# A minibinder against an aldo/keto reductase surface

The binder covers a surface made mostly of loops, bordered by short stretches of helix and strand, on a subgroup 1 aldo/keto reductase family oxidoreductase from Bacilli. Every structure and outcome here is computed, and none has been tested experimentally.

Target: MFLIHWPGSDAFEDSWKALEELYAVGKIKAIGVSNFQIQHLEKLFTFAKVIPAINQIELHPKLSQLELRKYSESKDIKIQAWSPLMQGKLLSNPIIESIATHHNKSTAQIILRWDVQQDILLNVKSTHIERMHNNADIFDFELTDNEMNQLNELNEDLRVGPDPDSFDFE

Starting binder, 79 residues: MIITGTYTVEGSDTVVVVPFKDENDPNNRDLYLELLFLKDDDGNVTLFIFPQPPYDVDADPIENDDGTVTVTIDVERIQ

Backbone model:
Amino acid sequence: MFLIHWPGSDAFEDSWKALEELYAVGKIKAIGVSNFQIQHLEKLFTFAKVIPAINQIELHPKLSQLELRKYSESKDIKIQAWSPLMQGKLLSNPIIESIATHHNKSTAQIILRWDVQQDILLNVKSTHIERMHNNADIFDFELTDNEMNQLNELNEDLRVGPDPDSFDFE
Amino acid sequence: MIITGTYTVEGSDTVVVVPFKDENDPNNRDLYLELLFLKDDDGNVTLFIFPQPPYDVDADPIENDDGTVTVTIDVERIQ
Repeated sequence: MFLIHWPGSDAFEDSWKALEELYAVGKIKAIGVSNFQIQHLEKLFTFAKVIPAINQIELHPKLSQLELRKYSESKDIKIQAWSPLMQGKLLSNPIIESIATHHNKSTAQIILRWDVQQDILLNVKSTHIERMHNNADIFDFELTDNEMNQLNELNEDLRVGPDPDSFDFE
Repeated sequence: MIITGTYTVEGSDTVVVVPFKDENDPNNRDLYLELLFLKDDDGNVTLFIFPQPPYDVDADPIENDDGTVTVTIDVERIQ
């Protein structure tokens, strides 16, 4: 899959059209975007012939991105999370620790389960030292509605990475 | 870019945050890789790495005799 990684100063039209040409001729099998806000997606749709398969965004319990997720779902765009563990800053959160203890799981597994239970993809590379699993053991349990609500209430719209509205990525 | 580190994997999971710099980053950001080591009941370790855009990674973990894990990570900026 090929992605536009940052919208920049709204200068992504030519790049997207180039990806669409490669997609149309079968040279690439999927195209998507990363770090696109709603206004960037609205601009994209003024000229796009192909809907992005994904939008890859910073997403974790303190930045749940609910509005962008609802918009993306309405357009059949999957969300893929990056920095899902908030660079380790959530591992000592007492609410997450309490849920982890209840399920006999780690705090990291609770956060990752919260993502997959909401149909959020993870931007992850996995390697197995002994050829066991690549799934992080997050599919053998389910968070309750109350637990999901506790995790959703952690949202502060708090970024650890750059703000897409102000980040000038050349 | 190649990053090599040796980490102690304690209990059923261990999270390590690995800082790196990209000399070509015009914003001179402090960049990080999130590493998650999961250990099963048999003592087998799986490594998960969560890179941020525009970076991708390839990693080669090796378990040492003392129970630590040495990881060589190739970090690539994707265009």

Each variant alters the parent, the best design so far, which stays in place unless a variant surpasses it. Changed residues belong to the binder, and the partners they touch belong to the target.

## The central strands and neighbouring loops

The first variant combines E34->L and F48->W. E34 hydrogen-bonds to the backbone of target L85, M86 and Q87, while F48 rests against V124, S126 and A136. With these changes, predicted binding falls sharply, and no reliable pose emerges. Leucine cannot make those hydrogen bonds, and tryptophan may be too bulky.

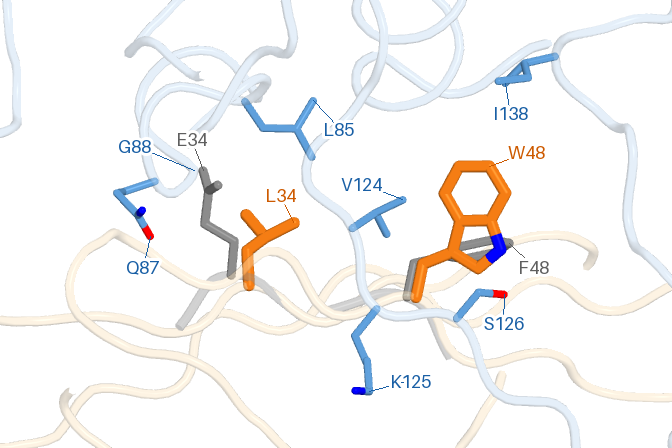
E34->L and F48->W near target L85, Q87 and V124, with old side chains gray, new ones orange and target residues blue. Each close-up shows one of several predicted models, with close polar atoms joined by dashes; the text goes by what most predictions agree on, which may be fewer bonds.

D13->Q, L31->Q and F48->L replace a hydrogen-bond partner of target S106, a leucine without steady contact, and the same phenylalanine. Predicted affinity stands below the parent's, with an uncertain pose. Leucine may underfill the space the ring occupied.

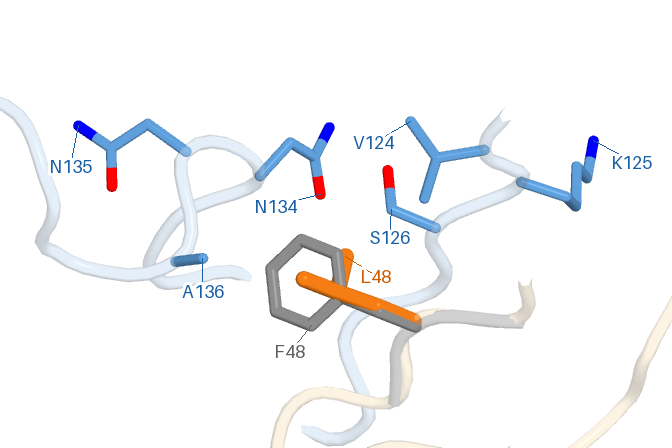
F48->L, overlaid on the parent's pose, near target V124, S126 and A136.

F50->I and Q79->T alter a ring lying against target P84, L112 and V124, and a terminus grazing L3 and H5. The model expects diminished binding and cannot place the binder with confidence. Losing the ring from this hydrophobic patch is the likelier cause.

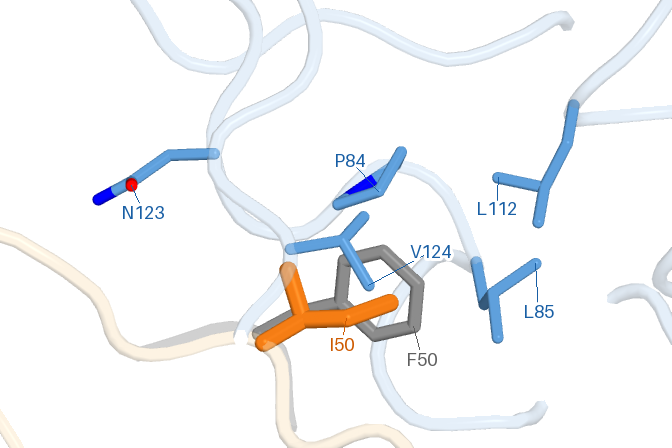
F50->I near target P84, L112 and V124.

## The interface rim

N27 leans on target F167, and V45 has no steady partner. If N27->T and V45->I are applied, predicted binding stays about flat. T27 also reaches F169, but binder P54 and R77 lose that ring, so gains and losses may cancel.

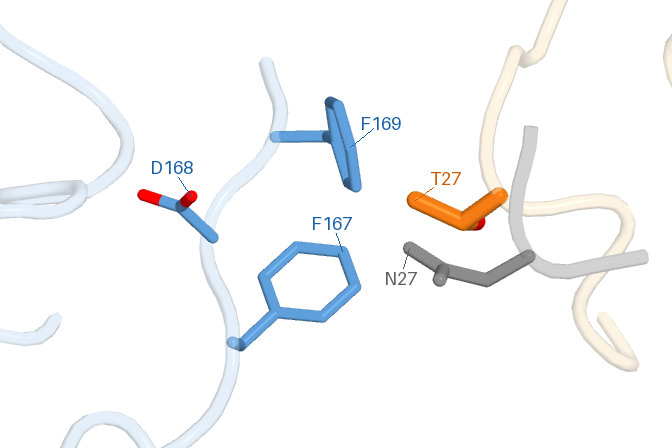
N27->T beside target F167, D168 and F169.

L47->R and P51->D replace a leucine brushing target K125 to T127 and a proline whose backbone hydrogen-bonds to N123. Modelled affinity is lower than the parent's. D51 forms a salt bridge with K125, but the N123 bond goes, as does packing by binder N27, F48 and V57. The charge pair apparently does not compensate.

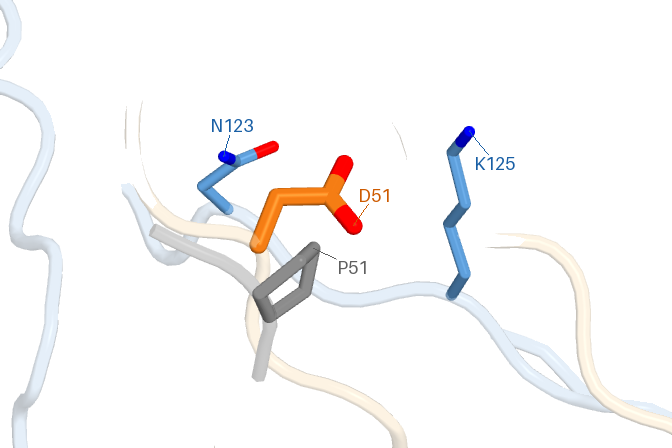
P51->D beside target N123 and K125.

D13->Q and P51->D, at target S106 and N123, now accompany P61->I, where the proline skims T127. The model expects weaker binding. Q13 adds hydrogen bonds to T107 and A108, D51 bonds to N123, and I61 settles against T127. These contacts leave the decline unexplained.

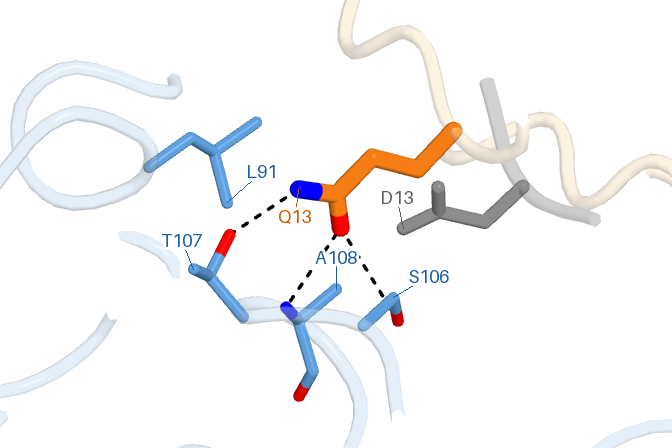
D13->Q near target S106, T107 and A108.

When D13->Q, beside target S106, is paired with L47->I, at the edge of K125 to T127, computed binding goes down. The pose is unreliable, so neither change can be singled out.

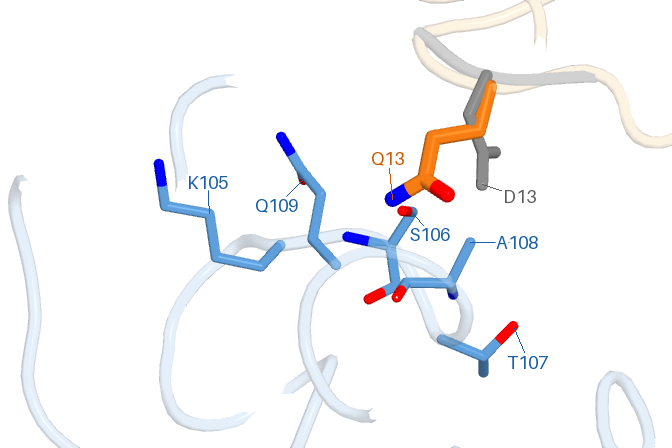
D13->Q, overlaid on the parent's pose, near target S106 and A108.

## Around the target's 83–87 loop

F50->K and P54->W replace the ring on target P84, L112 and V124 and a proline against H5 and F169. Predicted affinity lies far below the parent's, with no dependable pose. Burying a charge among nonpolar residues is probably costly, and tryptophan may crowd its site.

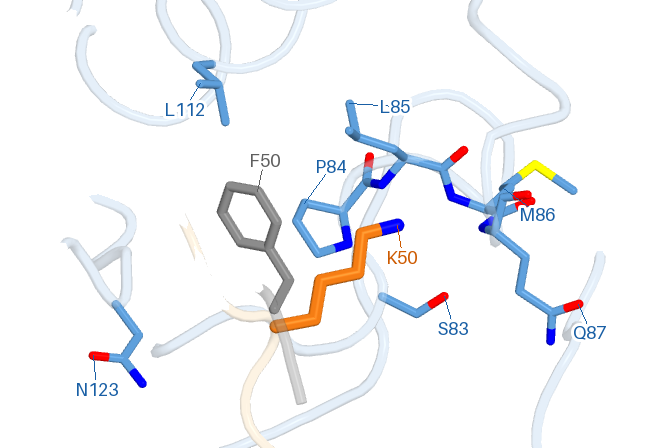
F50->K near target P84, L85 and L112.

Given E34->R and F50->L, which alter the partners of the target's L85–Q87 backbone and of its P84 patch, the model expects greatly diminished binding. No clear pose forms. Arginine cannot accept hydrogen bonds from backbone amides as glutamate can, and leucine offers less surface than phenylalanine.

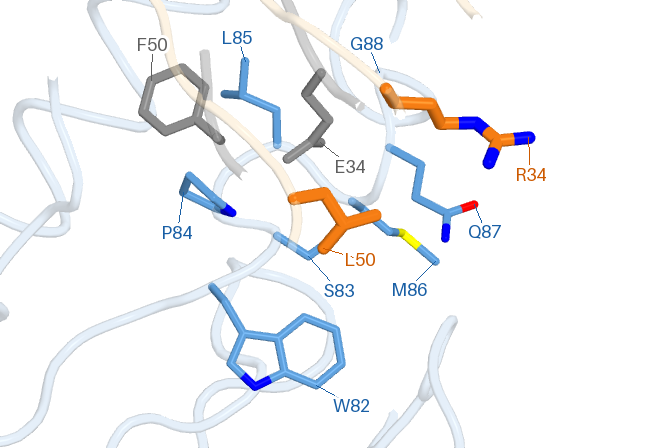
E34->R and F50->L along target W82 to G88.

If E34->R, on that same loop, instead joins P61->S, near target T127, predicted binding drops and the pose is again uncertain. Binder F50 is intact here, which strengthens the inference that the glutamate matters.

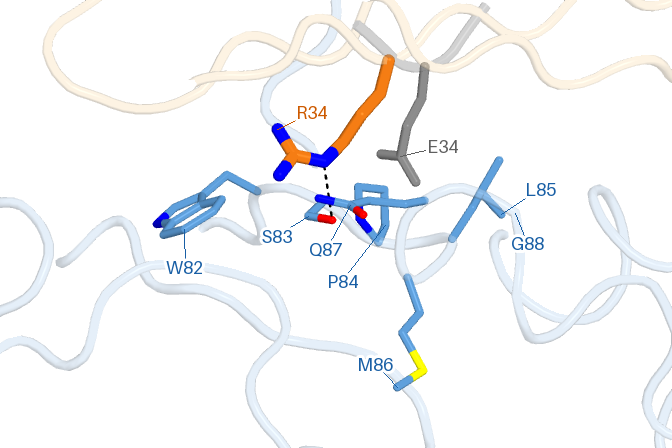
E34->R beside target L85, M86 and Q87.

## The strand edge and outer contacts

S12->M, L47->V and Q79->N alter a serine without steady contact, the leucine skimming target K125 to T127, and the terminus near L3 and H5. Predicted affinity rises above the parent's, and all three changes carry forward. M12 lies across target N104, K105 and S106, while V47 and N79 touch only lightly. Methionine's added surface and valine's preference for strands may both help.

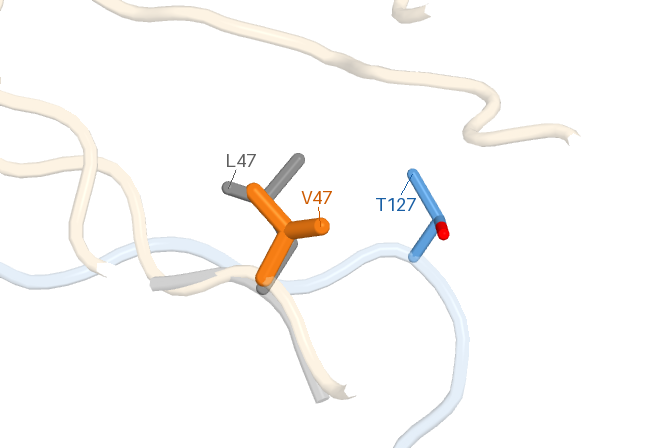
L47->V beside target T127.

D13->Q returns at target S106, together with I49->V, whose isoleucine pairs backbone to backbone with K125. The model expects much weaker binding and finds no trustworthy pose. Valine could keep that pairing, so suspicion falls on the recurring Q13, although it is never tested alone.

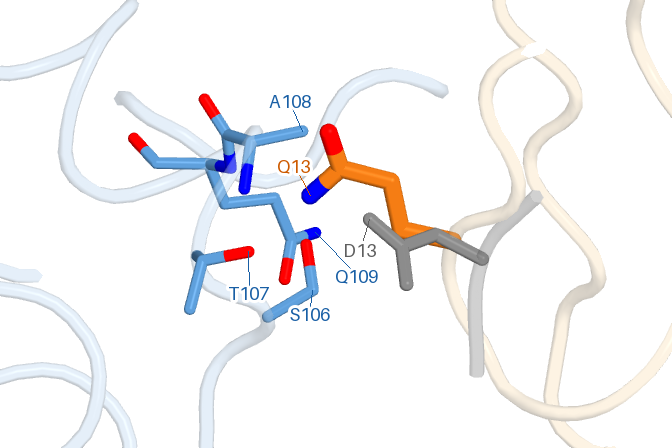
D13->Q, overlaid on the parent's pose, near target S106 and Q109.

N27 now touches target F167 and bonds to the D168 backbone, while I78 packs against and hydrogen-bonds to H5. With N27->K and I78->Q, predicted binding goes up, and this variant becomes the parent. K27 keeps the D168 bond and Q78 keeps only the packing. Binder R77 gains a salt bridge to E170 and R29 a bond to the F169 backbone, suggesting a better fit to the target's acidic tail.

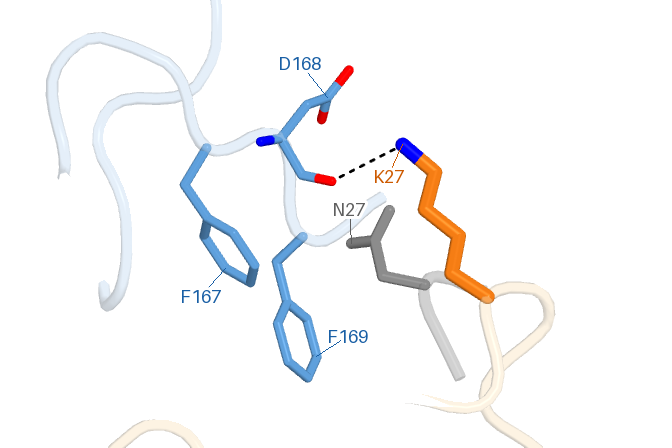
N27->K beside target F167, D168 and F169.

P19->K and L31->W change residues with no steady target contact. Modelled affinity exceeds the parent's, and both are kept. K19 remains without a partner, whereas W31 meets target F167 and F169, and binder D25 and P26 gain contacts on the tail. The large indole probably helps by covering these aromatic rings.

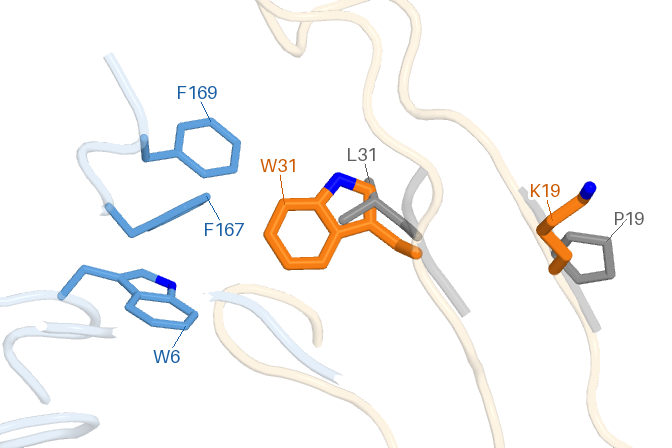
L31->W and P19->K, with target W6, F167 and F169.

## Side chains flanking the core

P26->A and L36->A shorten residues resting on target E170 and A108. The model expects greatly reduced binding. A26 loses contact, A36 only grazes L85, and binder V47 loses a hydrogen bond to T127. Removing this bulk may loosen the wider interface.

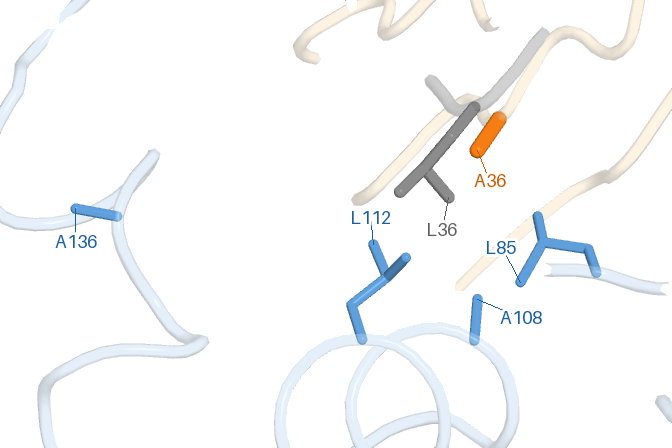
L36->A among target L85, A108 and L112.

If D13->H, V45->Y and Q52->L replace residues bonding to target S106, brushing H128 and resting on W82, respectively, predicted binding falls steeply. H13 shifts to Q109, Y45 has no steady partner, and L52 stays on W82. Hydrogen bonds to S106, N123 and F169 disappear, which may explain the fall.

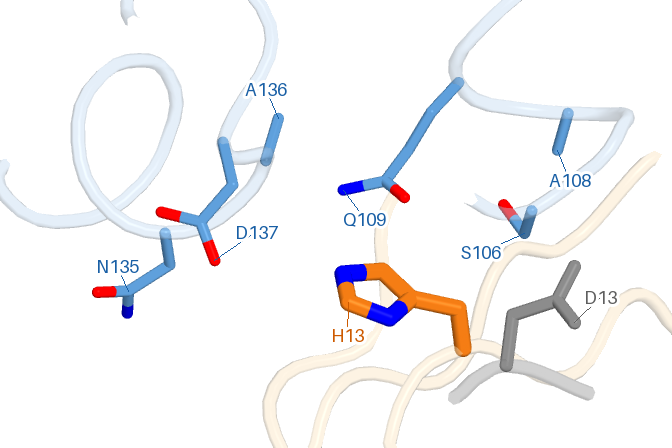
D13->H near target S106 and Q109.

V47->L, Q78->I and N79->Q restore starting residues. In the parent, V47 both hydrogen-bonds to and packs against target T127, Q78 touches H5, and N79 grazes L3 and H5. Predicted affinity stands below the parent's. I78 regains its bond to H5, but L47 keeps only the backbone pairing with T127, suggesting that valine fits more snugly.

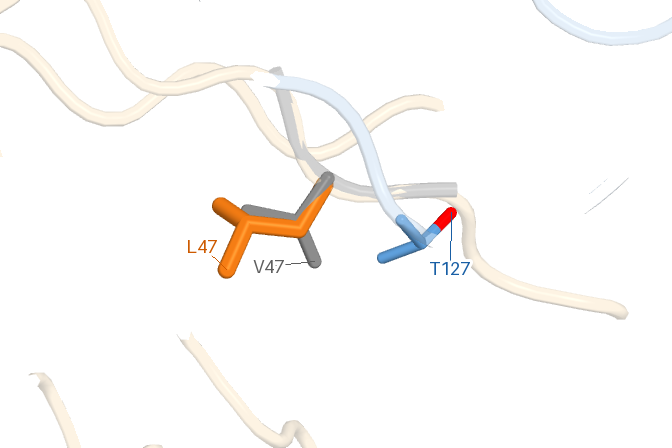
V47->L beside target T127.

Given D25->Q, on target F169, and V47->P, at the pairing with T127, the model expects far poorer binding. The binder has no settled pose. Proline lacks an amide hydrogen and probably disrupts the strand pairing.

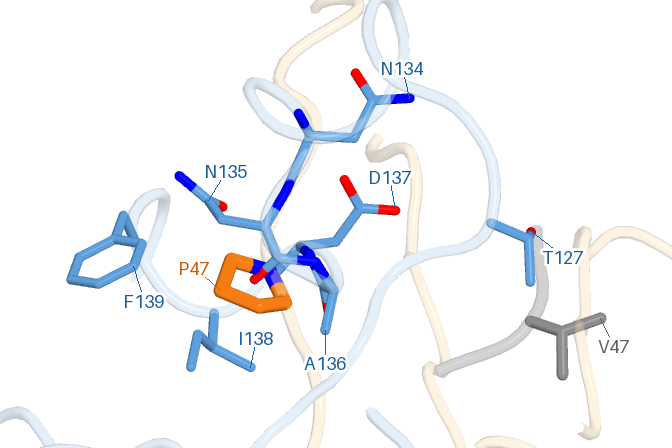
V47->P, overlaid on the parent's pose, near target T127 and A136.

## What the target asks of a binder

The best design carries S12->M, P19->K, N27->K, L31->W, L47->V, I78->Q and Q79->N. It is predicted to bind far better than the start, with a confidently modelled interface.

Final binder: MIITGTYTVEGMDTVVVVKFKDENDPKNRDWYLELLFLKDDDGNVTVFIFPQPPYDVDADPIENDDGTVTVTIDVERQN

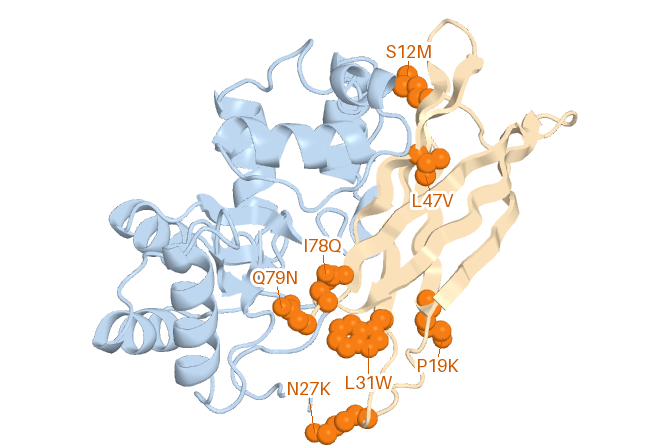
The final complex, with the target pale blue, the binder pale orange and side chains that differ from the start as orange spheres.

Because changes always come in groups, preferences at single positions are inferences. The predictions favor a strand pairing with target K125 and T127 through binder I49 and V47, with phenylalanines at 48 and 50 covering the nonpolar surface around V124. They favor an acidic E34 against the L85–Q87 backbone, a short D13 at S106, a hydrophobic L36 on A108, and prolines at 26 and 51. At the edges, they favor a long M12 across N104 and K105, an aromatic W31 on F167 and F169, and basic residues near the acidic tail, with polar Q78 at H5.

They argue against replacing either core phenylalanine, removing the acid at 13 or 34, trimming 26 and 36 to alanine, and placing proline in the pairing strand. An added salt bridge or hydrogen bond does not by itself ensure better predicted binding.